# Antibody substitutions against a heavy-metal-associated domain

The target is a heavy-metal-associated domain-containing protein from Sphingobacteriaceae. The site covers mainly β-strands, along with an acidic loop and the C-terminus.

Target sequence: MDVLIFKTSVATPGQASRLQPLLSALADIKQYTFDLEDCDRVLRIVSSRIEPQTINHILRIAGFSCEELK

Starting antibody Fv: VH: EVQLVQSGAEVKKPGASVKVSCKASGYTQTGLQIHWVRQAPGQGLEWIGGIKPGRGFAFYRRKFQGRVTMTADTSTSTVYMELSSLRSEDTAVYYCARFDLKKNAFDYWGQGTLVTVSS VL: DVQVTQSPSSLSASVGDRVTITCRSSESLTWYQNNNYASWYLHKPGKAPQLLIYETSNRASGVPDRFSGSGSGTDFTLTISSLQPEDFATYYCQQNHDSRTTFGQGTKVEIK

Backbone model:
Amino acid sequence: MDVLIFKTSVATPGQASRLQPLLSALADIKQYTFDLEDCDRVLRIVSSRIEPQTINHILRIAGFSCEELK
Amino acid sequence: EVQLVQSGAEVKKPGASVKVSCKASGYTQTGLQIHWVRQAPGQGLEWIGGIKPGRGFAFYRRKFQGRVTMTADTSTSTVYMELSSLRSEDTAVYYCARFDLKKNAFDYWGQGTLVTVSS
Amino acid sequence: DVQVTQSPSSLSASVGDRVTITCRSSESLTWYQNNNYASWYLHKPGKAPQLLIYETSNRASGVPDRFSGSGSGTDFTLTISSLQPEDFATYYCQQNHDSRTTFGQGTKVEIK
Repeated sequence: MDVLIFKTSVATPGQASRLQPLLSALADIKQYTFDLEDCDRVLRIVSSRIEPQTINHILRIAGFSCEELK
Repeated sequence: EVQLVQSGAEVKKPGASVKVSCKASGYTQTGLQIHWVRQAPGQGLEWIGGIKPGRGFAFYRRKFQGRVTMTADTSTSTVYMELSSLRSEDTAVYYCARFDLKKNAFDYWGQGTLVTVSS
Repeated sequence: DVQVTQSPSSLSASVGDRVTITCRSSESLTWYQNNNYASWYLHKPGKAPQLLIYETSNRASGVPDRFSGSGSGTDFTLTISSLQPEDFATYYCQQNHDSRTTFGQGTKVEIK
């Protein structure tokens, strides 16, 4: 099980809600958490085998910036 | 090896302020957040707040807003917690701890700093 | 505010006993988080707290396998399968909500 941490531009509950169907469609994601109060607007992903690039792609297609925090 | 080393014990009078330091060594950039947790005599652990040192971004439990300030000096890898308008119920051991975003938990703790508030 | 309540507040046990501590939050999952997790800490007087379990069931480095965690939603459990002399301590659960952290009130495990 891997944990991926992303800095994002997701700023509002409505924006996070629009991403929920996309994230929920990925069976390998066991948990996702949006921290909208965080200064980096962190998205935390717990997954079995998701590559960071997959998350980056999903957010960017939806119109949000996404950068893995290492 | 991650280590958090805190400043020494303090004795203060009611109404004063105290500033406790926490120097971090051996840490990585991923998930770096330093939080503060206290334990008053006979009480449980109480979360106070935290800071992302590289961002200078601090966040506090509502109970402490207006009385607590957390700051960081990234050049010395040190964070500070200042608590003002001290009362006797602020007597406690104050811990700094690293919050690891990958564990979603506090994996390394400082040794604790006893702050005693008495008249 | 989220409240986190442990049960029991204290217990007496003998070496070798199976010990179970529960942790319950007052709120379920938020709309921006699909699952909830808990962490567990051991705390002895004069020492810093020690992480035992993170993300509900993962043992921290160096933690013996007699410690296990389980649960989901609002209810979580720490189990010590066979209590050892060094396990007499106060145990705290922790849950997170956004940038905020909440500890349970603690469970003191004492020698019978």

Binder residues are marked HC (heavy chain) or LC (light chain) and numbered sequentially along each chain; unmarked residues belong to the target. Initially, CDR-H3 lies against Val3, Ile5 and Arg44, CDR-L1 follows the strand from Lys30 to Phe34, and CDR-H1 reaches the terminal Lys70. CDR-H2 and CDR-L3 face the acidic stretch from Asp35 to Asp40. All structures and outcomes here are a model's predictions, plausible but untested by experiment.

## 1. HC Asn104→His

HC Asn104→His leaves predicted binding about the same, so the starting design remains the template. Both side chains rest against Arg44, and the ring apparently offers little that the amide does not.

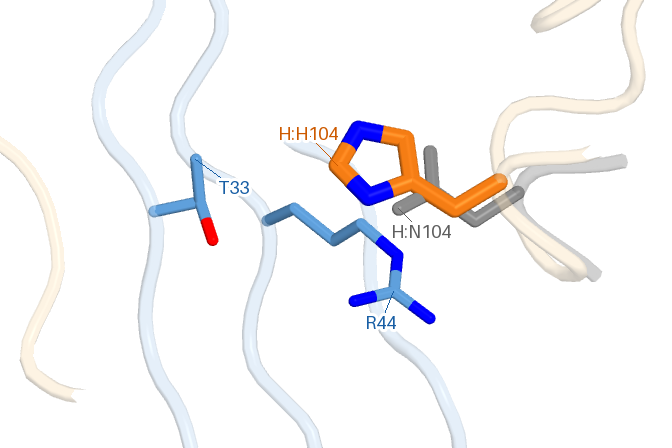
HC Asn104→His near Thr33 and Arg44, with the old side chain gray, the new one orange and target residues blue. Throughout, dashed lines are the polar contacts of just the one model drawn; the text follows the consensus of the predictions, so the two can differ.

## 2. HC Gly31→Tyr

With HC Gly31→Tyr, the variant ranks higher and becomes the template. Glycine has no steady contact, whereas tyrosine lies against Ile5 and Lys70, probably covering exposed nonpolar surface. HC Gln29 also gains contact with Lys70, and HC Lys102 with Ile5.

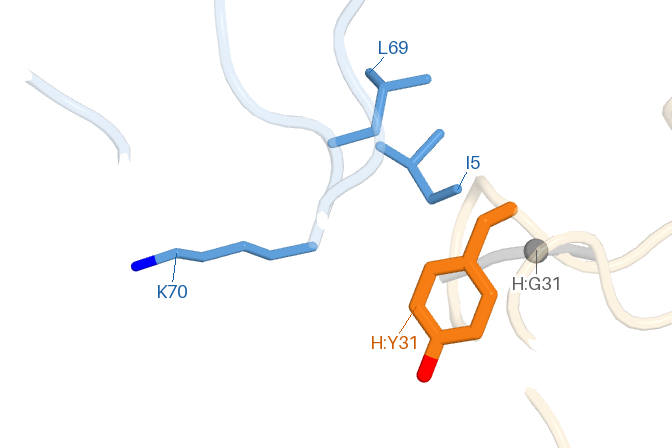
HC Gly31→Tyr beside target Ile5, Leu69 and Lys70.

## 3. HC Lys52→Asp/HC Leu101→Tyr

HC Lys52→Asp/HC Leu101→Tyr is expected to be a far weaker binder and is dropped. The model cannot place this variant reliably, so only the old contacts offer clues. Aspartate would bring repulsion where lysine forms salt bridges with Asp38 and Asp40, and tyrosine may be too bulky for leucine's place against Ile5.

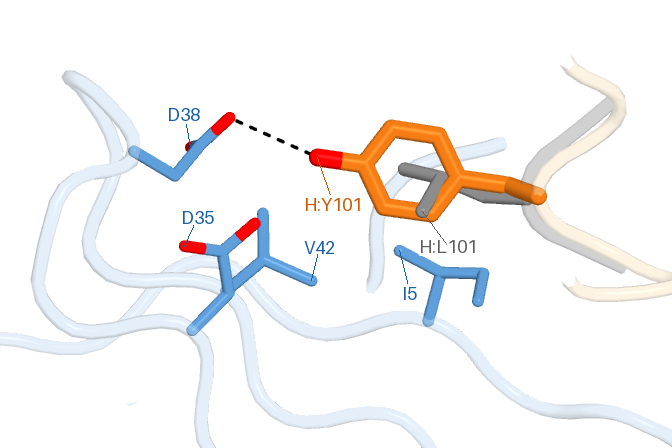
HC Leu101→Tyr with target Ile5, Asp35, Asp38 and Val42.

## 4. LC Asp98→Asn

Predicted binding is stronger with LC Asp98→Asn, which is carried forward. The aspartate sits close to the like charges of Asp35 and Glu37. Asparagine, similar in shape but neutral, settles against Asp35, so the gain likely reflects relief of repulsion.

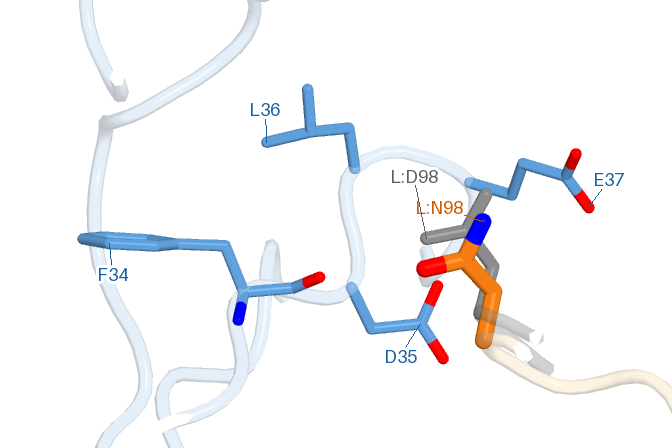
LC Asp98→Asn near target Asp35 and Glu37.

## 5. HC Gln29→Phe/HC Arg55→Lys/HC Asn104→Leu

The combination HC Gln29→Phe/HC Arg55→Lys/HC Asn104→Leu scores far below the template and is discarded. Lysine preserves arginine's salt bridge to Asp40, and leucine still touches Arg44. The visible losses are in CDR-H1: phenylalanine gives up glutamine's contact with Lys70, HC Thr30 loses its hydrogen bonds there, and HC Tyr31 leaves Ile5. No single substitution can be blamed.

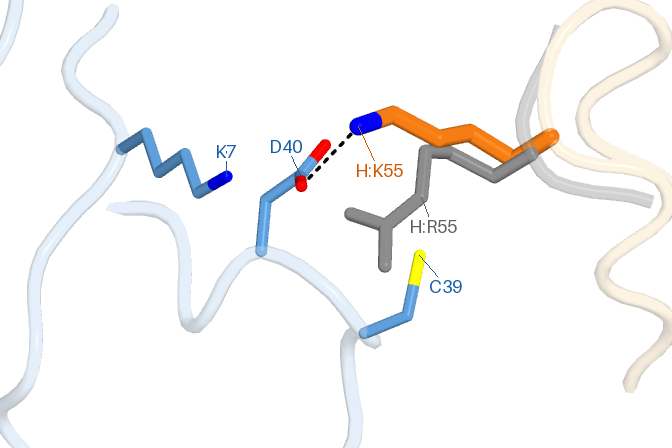
HC Arg55→Lys beside target Lys7, Cys39 and Asp40.

## 6. HC Lys52→Val/LC Tyr32→Val/LC Asn36→Val

HC Lys52→Val/LC Tyr32→Val/LC Asn36→Val is a much poorer predicted binder, and the template stands. HC position 52 loses its salt bridges to Asp38 and Asp40. LC Val32 keeps the backbone hydrogen bond to Phe34 but lacks tyrosine's packing, while LC position 36 has no steady contact either way. Both large drops involving HC Lys52 suggest that its charge matters, though neither isolates it.

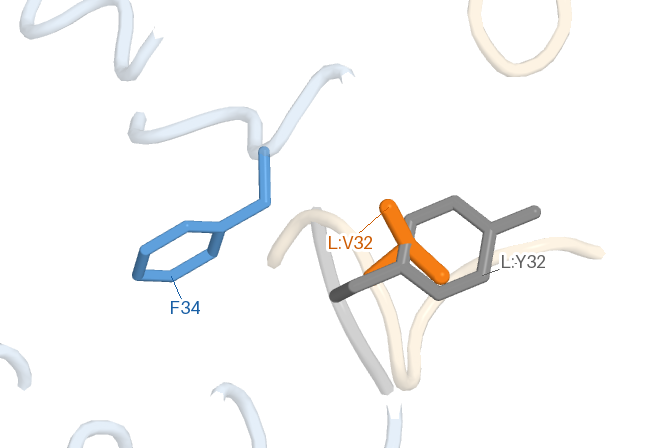
LC Tyr32→Val beside target Phe34.

## 7. HC Leu101→Gln/LC Ser99→Arg

The pair HC Leu101→Gln/LC Ser99→Arg ranks lower and is not kept. Arginine trades serine's hydrogen bonds to Asp35 for salt bridges with Asp35 and Asp38. Glutamine retains the backbone hydrogen bond to Arg44 but loses leucine's contact with Ile5, and HC Thr30 lets go of Lys70. These losses may outweigh the new charge pairing.

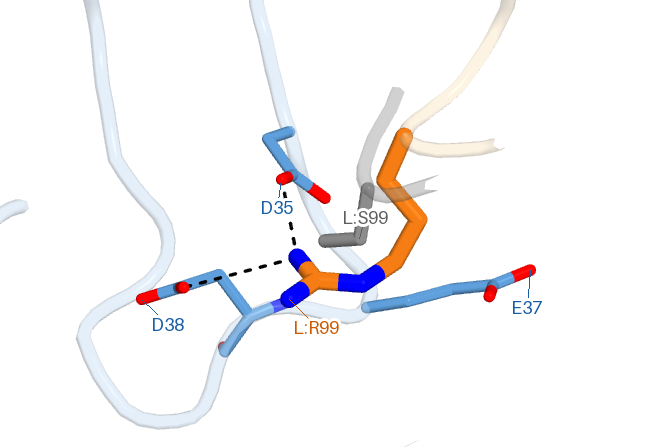
LC Ser99→Arg with target Asp35, Glu37 and Asp38.

## 8. HC Gln29→Glu/LC Tyr32→Met

Predicted binding is weaker with HC Gln29→Glu/LC Tyr32→Met, so neither is retained. Glutamate only grazes Lys70, where glutamine packs, and HC Thr30 again loses its hydrogen bonds. Methionine keeps the backbone bond to Phase34 but shifts its side-chain contact to Leu36. Either change could be responsible.

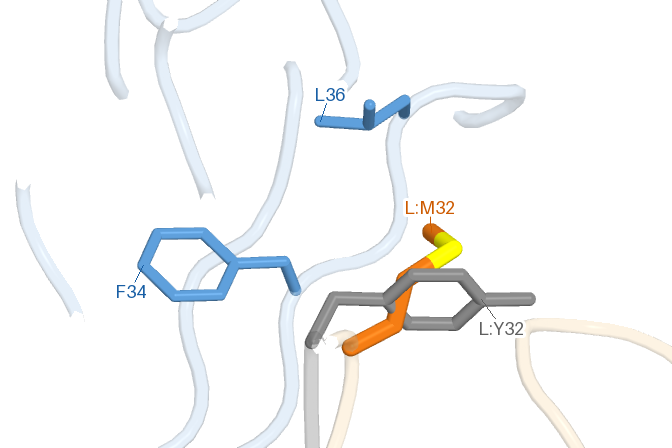
LC Tyr32→Met near target Phe34 and Leu36.

## 9. LC Tyr32→Leu

LC Tyr32→Leu scores about level with the template, which stays. Like methionine, leucine holds the backbone bond while moving its packing from Phe34 to Leu36. The aromatic ring therefore seems dispensable, casting some suspicion on the glutamate in variant 8.

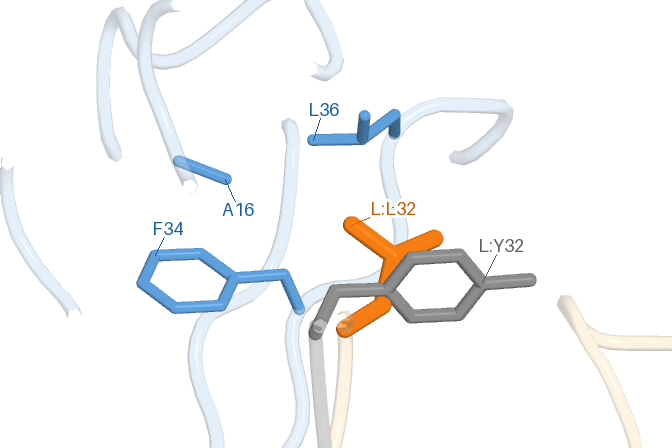
LC Tyr32→Leu with target Ala16, Phe34 and Leu36.

## 10. LC Asn98→His

After LC Asn98→His, the ranking is essentially unchanged, and asparagine stays. Contact moves from Asp35 to Glu37. Since histidine is also largely neutral, avoiding negative charge appears to matter more here than exact shape.

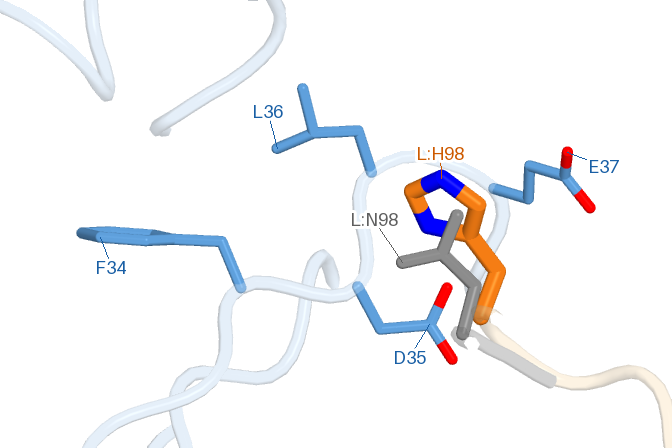
LC Asn98→His near target Asp35 and Glu37.

## 11. HC Thr30→Val

HC Thr30→Val gives a comparable predicted binder and is not adopted. Threonine's hydrogen bonds to Lys70 give way to valine's contact with Leu69, while HC Leu101 picks up Val42 and Arg44. Added packing may compensate for the missing bonds.

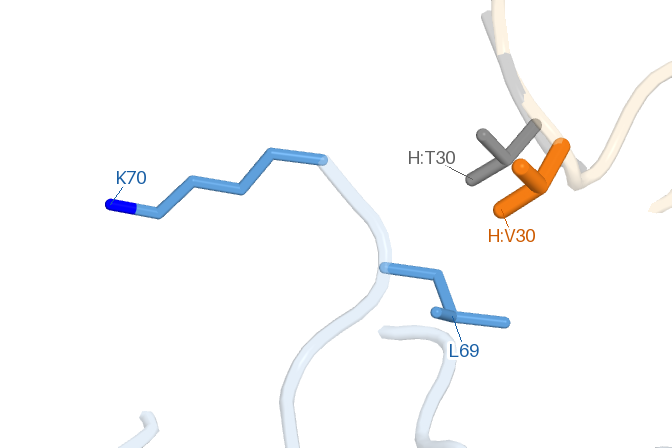
HC Thr30→Val beside target Leu69 and Lys70.

## 12. HC Gln33→Ser/HC Asn104→Glu/LC Gln33→Ser

The combination HC Gln33→Ser/HC Asn104→Glu/LC Gln33→Ser scores above the template and replaces it. Where LC Gln33 simply rests on Thr33, the compact serine hydrogen-bonds to Gln31, Thr33 and the backbone of target Tyr32. HC Glu104 adds a salt bridge to Arg44, and HC Ser33 gives up only a marginal contact with Asp38. HC Thr30 loses its bonds to Lys70, but HC Leu101 gains Val42 and Arg44. The new contacts plausibly help, though their contributions cannot be separated.

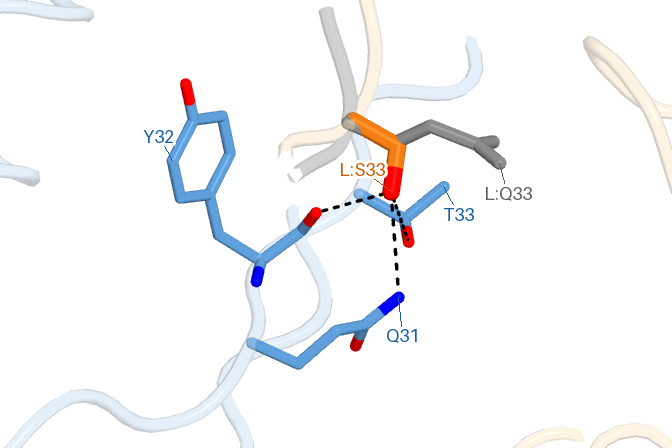
LC Gln33→Ser with target Gln31, Tyr32 and Thr33.

## 13. HC Thr30→Lys/HC Glu104→Leu

HC Thr30→Lys/HC Glu104→Leu is expected to be a stronger binder and becomes the template. Lysine lies against Leu69, which threonine only brushes, and restores a backbone hydrogen bond with Lys70, as HC Gln29 regains its contact there. Leucine forfeits the salt bridge but stays against Arg44, possibly along its aliphatic stem. Either substitution may supply the gain, but HC Leu104 now looks an unlikely sole cause of the drop in variant 5.

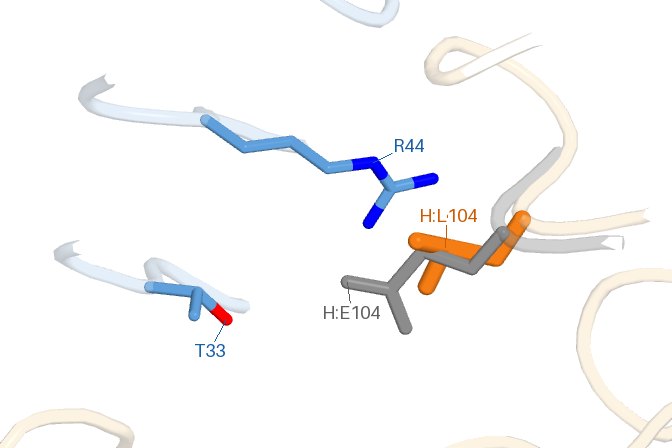
HC Glu104→Leu near target Thr33 and Arg44.

## 14. HC Gln29→His/HC Tyr31→Arg

With HC Gln29→His/HC Tyr31→Arg, the variant ranks far lower and is set aside. Histidine keeps contact with Lys70 and bonds to its backbone, but arginine scarcely reaches Ile5 or Lys70, and HC Lys30 loses its backbone bond. A flexible cation is probably a poor replacement for a ring against isoleucine and lysine, although histidine may share the blame.

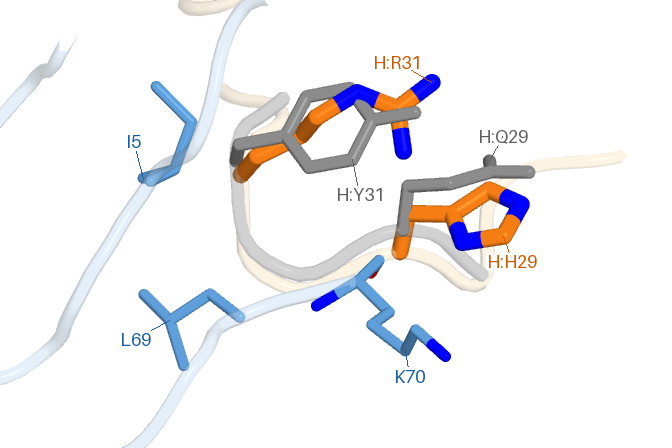
HC Gln29→His/HC Tyr31→Arg with target Ile5, Leu69 and Lys70.

## 15. HC Lys102→Ala/LC Asn35→Pro

Predicted binding is much weaker with HC Lys102→Ala/LC Asn35→Pro, leaving the template in place. Alanine keeps the Val3 contact and the backbone bond to Arg44 but falls short of Ile5. Proline touches Gln31 without asparagine's backbone hydrogen bond, and LC Ser33 loses its bonds to target Gln31 and Tyr32. Reduced packing and a constrained CDR-L1 may both contribute.

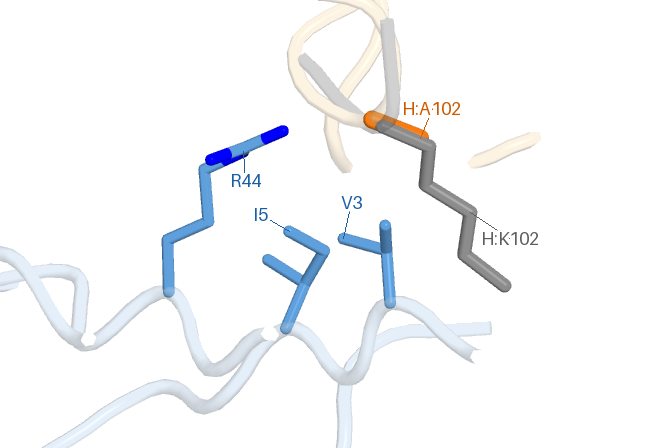
HC Lys102→Ala beside target Val3, Ile5 and Arg44.

## What the target wants

Variant 13 is the best overall and ranks far above the start. It carries HC Thr30→Lys/HC Gly31→Tyr/HC Gln33→Ser/HC Asn104→Leu and LC Gln33→Ser/LC Asp98→Asn.

Final sequence: VH: EVQLVQSGAEVKKPGASVKVSCKASGYTQKYLSIHWVRQAPGQGLEWIGGIKPGRGFAFYRRKFQGRVTMTADTSTSTVYMELSSLRSEDTAVYYCARFDLKKLAFDYWGQGTLVTVSS VL: DVQVTQSPSSLSASVGDRVTITCRSSESLTWYSNNNYASWYLHKPGKAPQLLIYETSNRASGVPDRFSGSGSGTDFTLTISSLQPEDFATYYCQQNHNSRTTFGQGTKVEIK

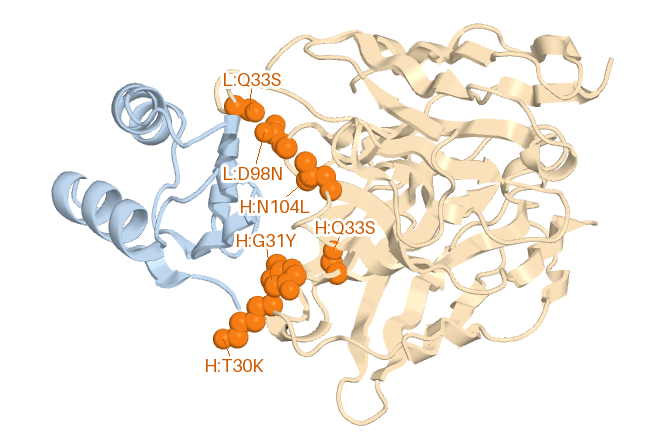
The final complex, with the target pale blue, the binder pale orange and side chains that differ from the start as orange spheres.

The predictions favor nonpolar cover over Val3, Ile5 and Val42, provided by the ring of HC Tyr31, by HC Leu101 and by the long chain of HC Lys102. Arg44 takes backbone hydrogen bonds from CDR-H3 and a salt bridge from LC Glu55, so HC position 104 can pack there without being charged.

Along the acidic stretch, the favored design has cations at HC Lys52, HC Arg55 and LC Arg100, HC Phe57 against Asp38 and Cys39, and a neutral residue at LC position 98. The neighboring strand appears to suit tyrosine or leucine at LC position 32, a small polar residue at LC position 33, and hydrogen bonds from LC Asn34 and LC Asn35. HC Gln29 and HC Lys30 hold the C-terminus.

The predictions disfavor an acid at LC position 98. Less certainly, because the evidence comes from combined substitutions, they argue against removing the charge of HC Lys52, replacing HC Gln29, thinning the packing on Ile5 or placing proline at LC position 35.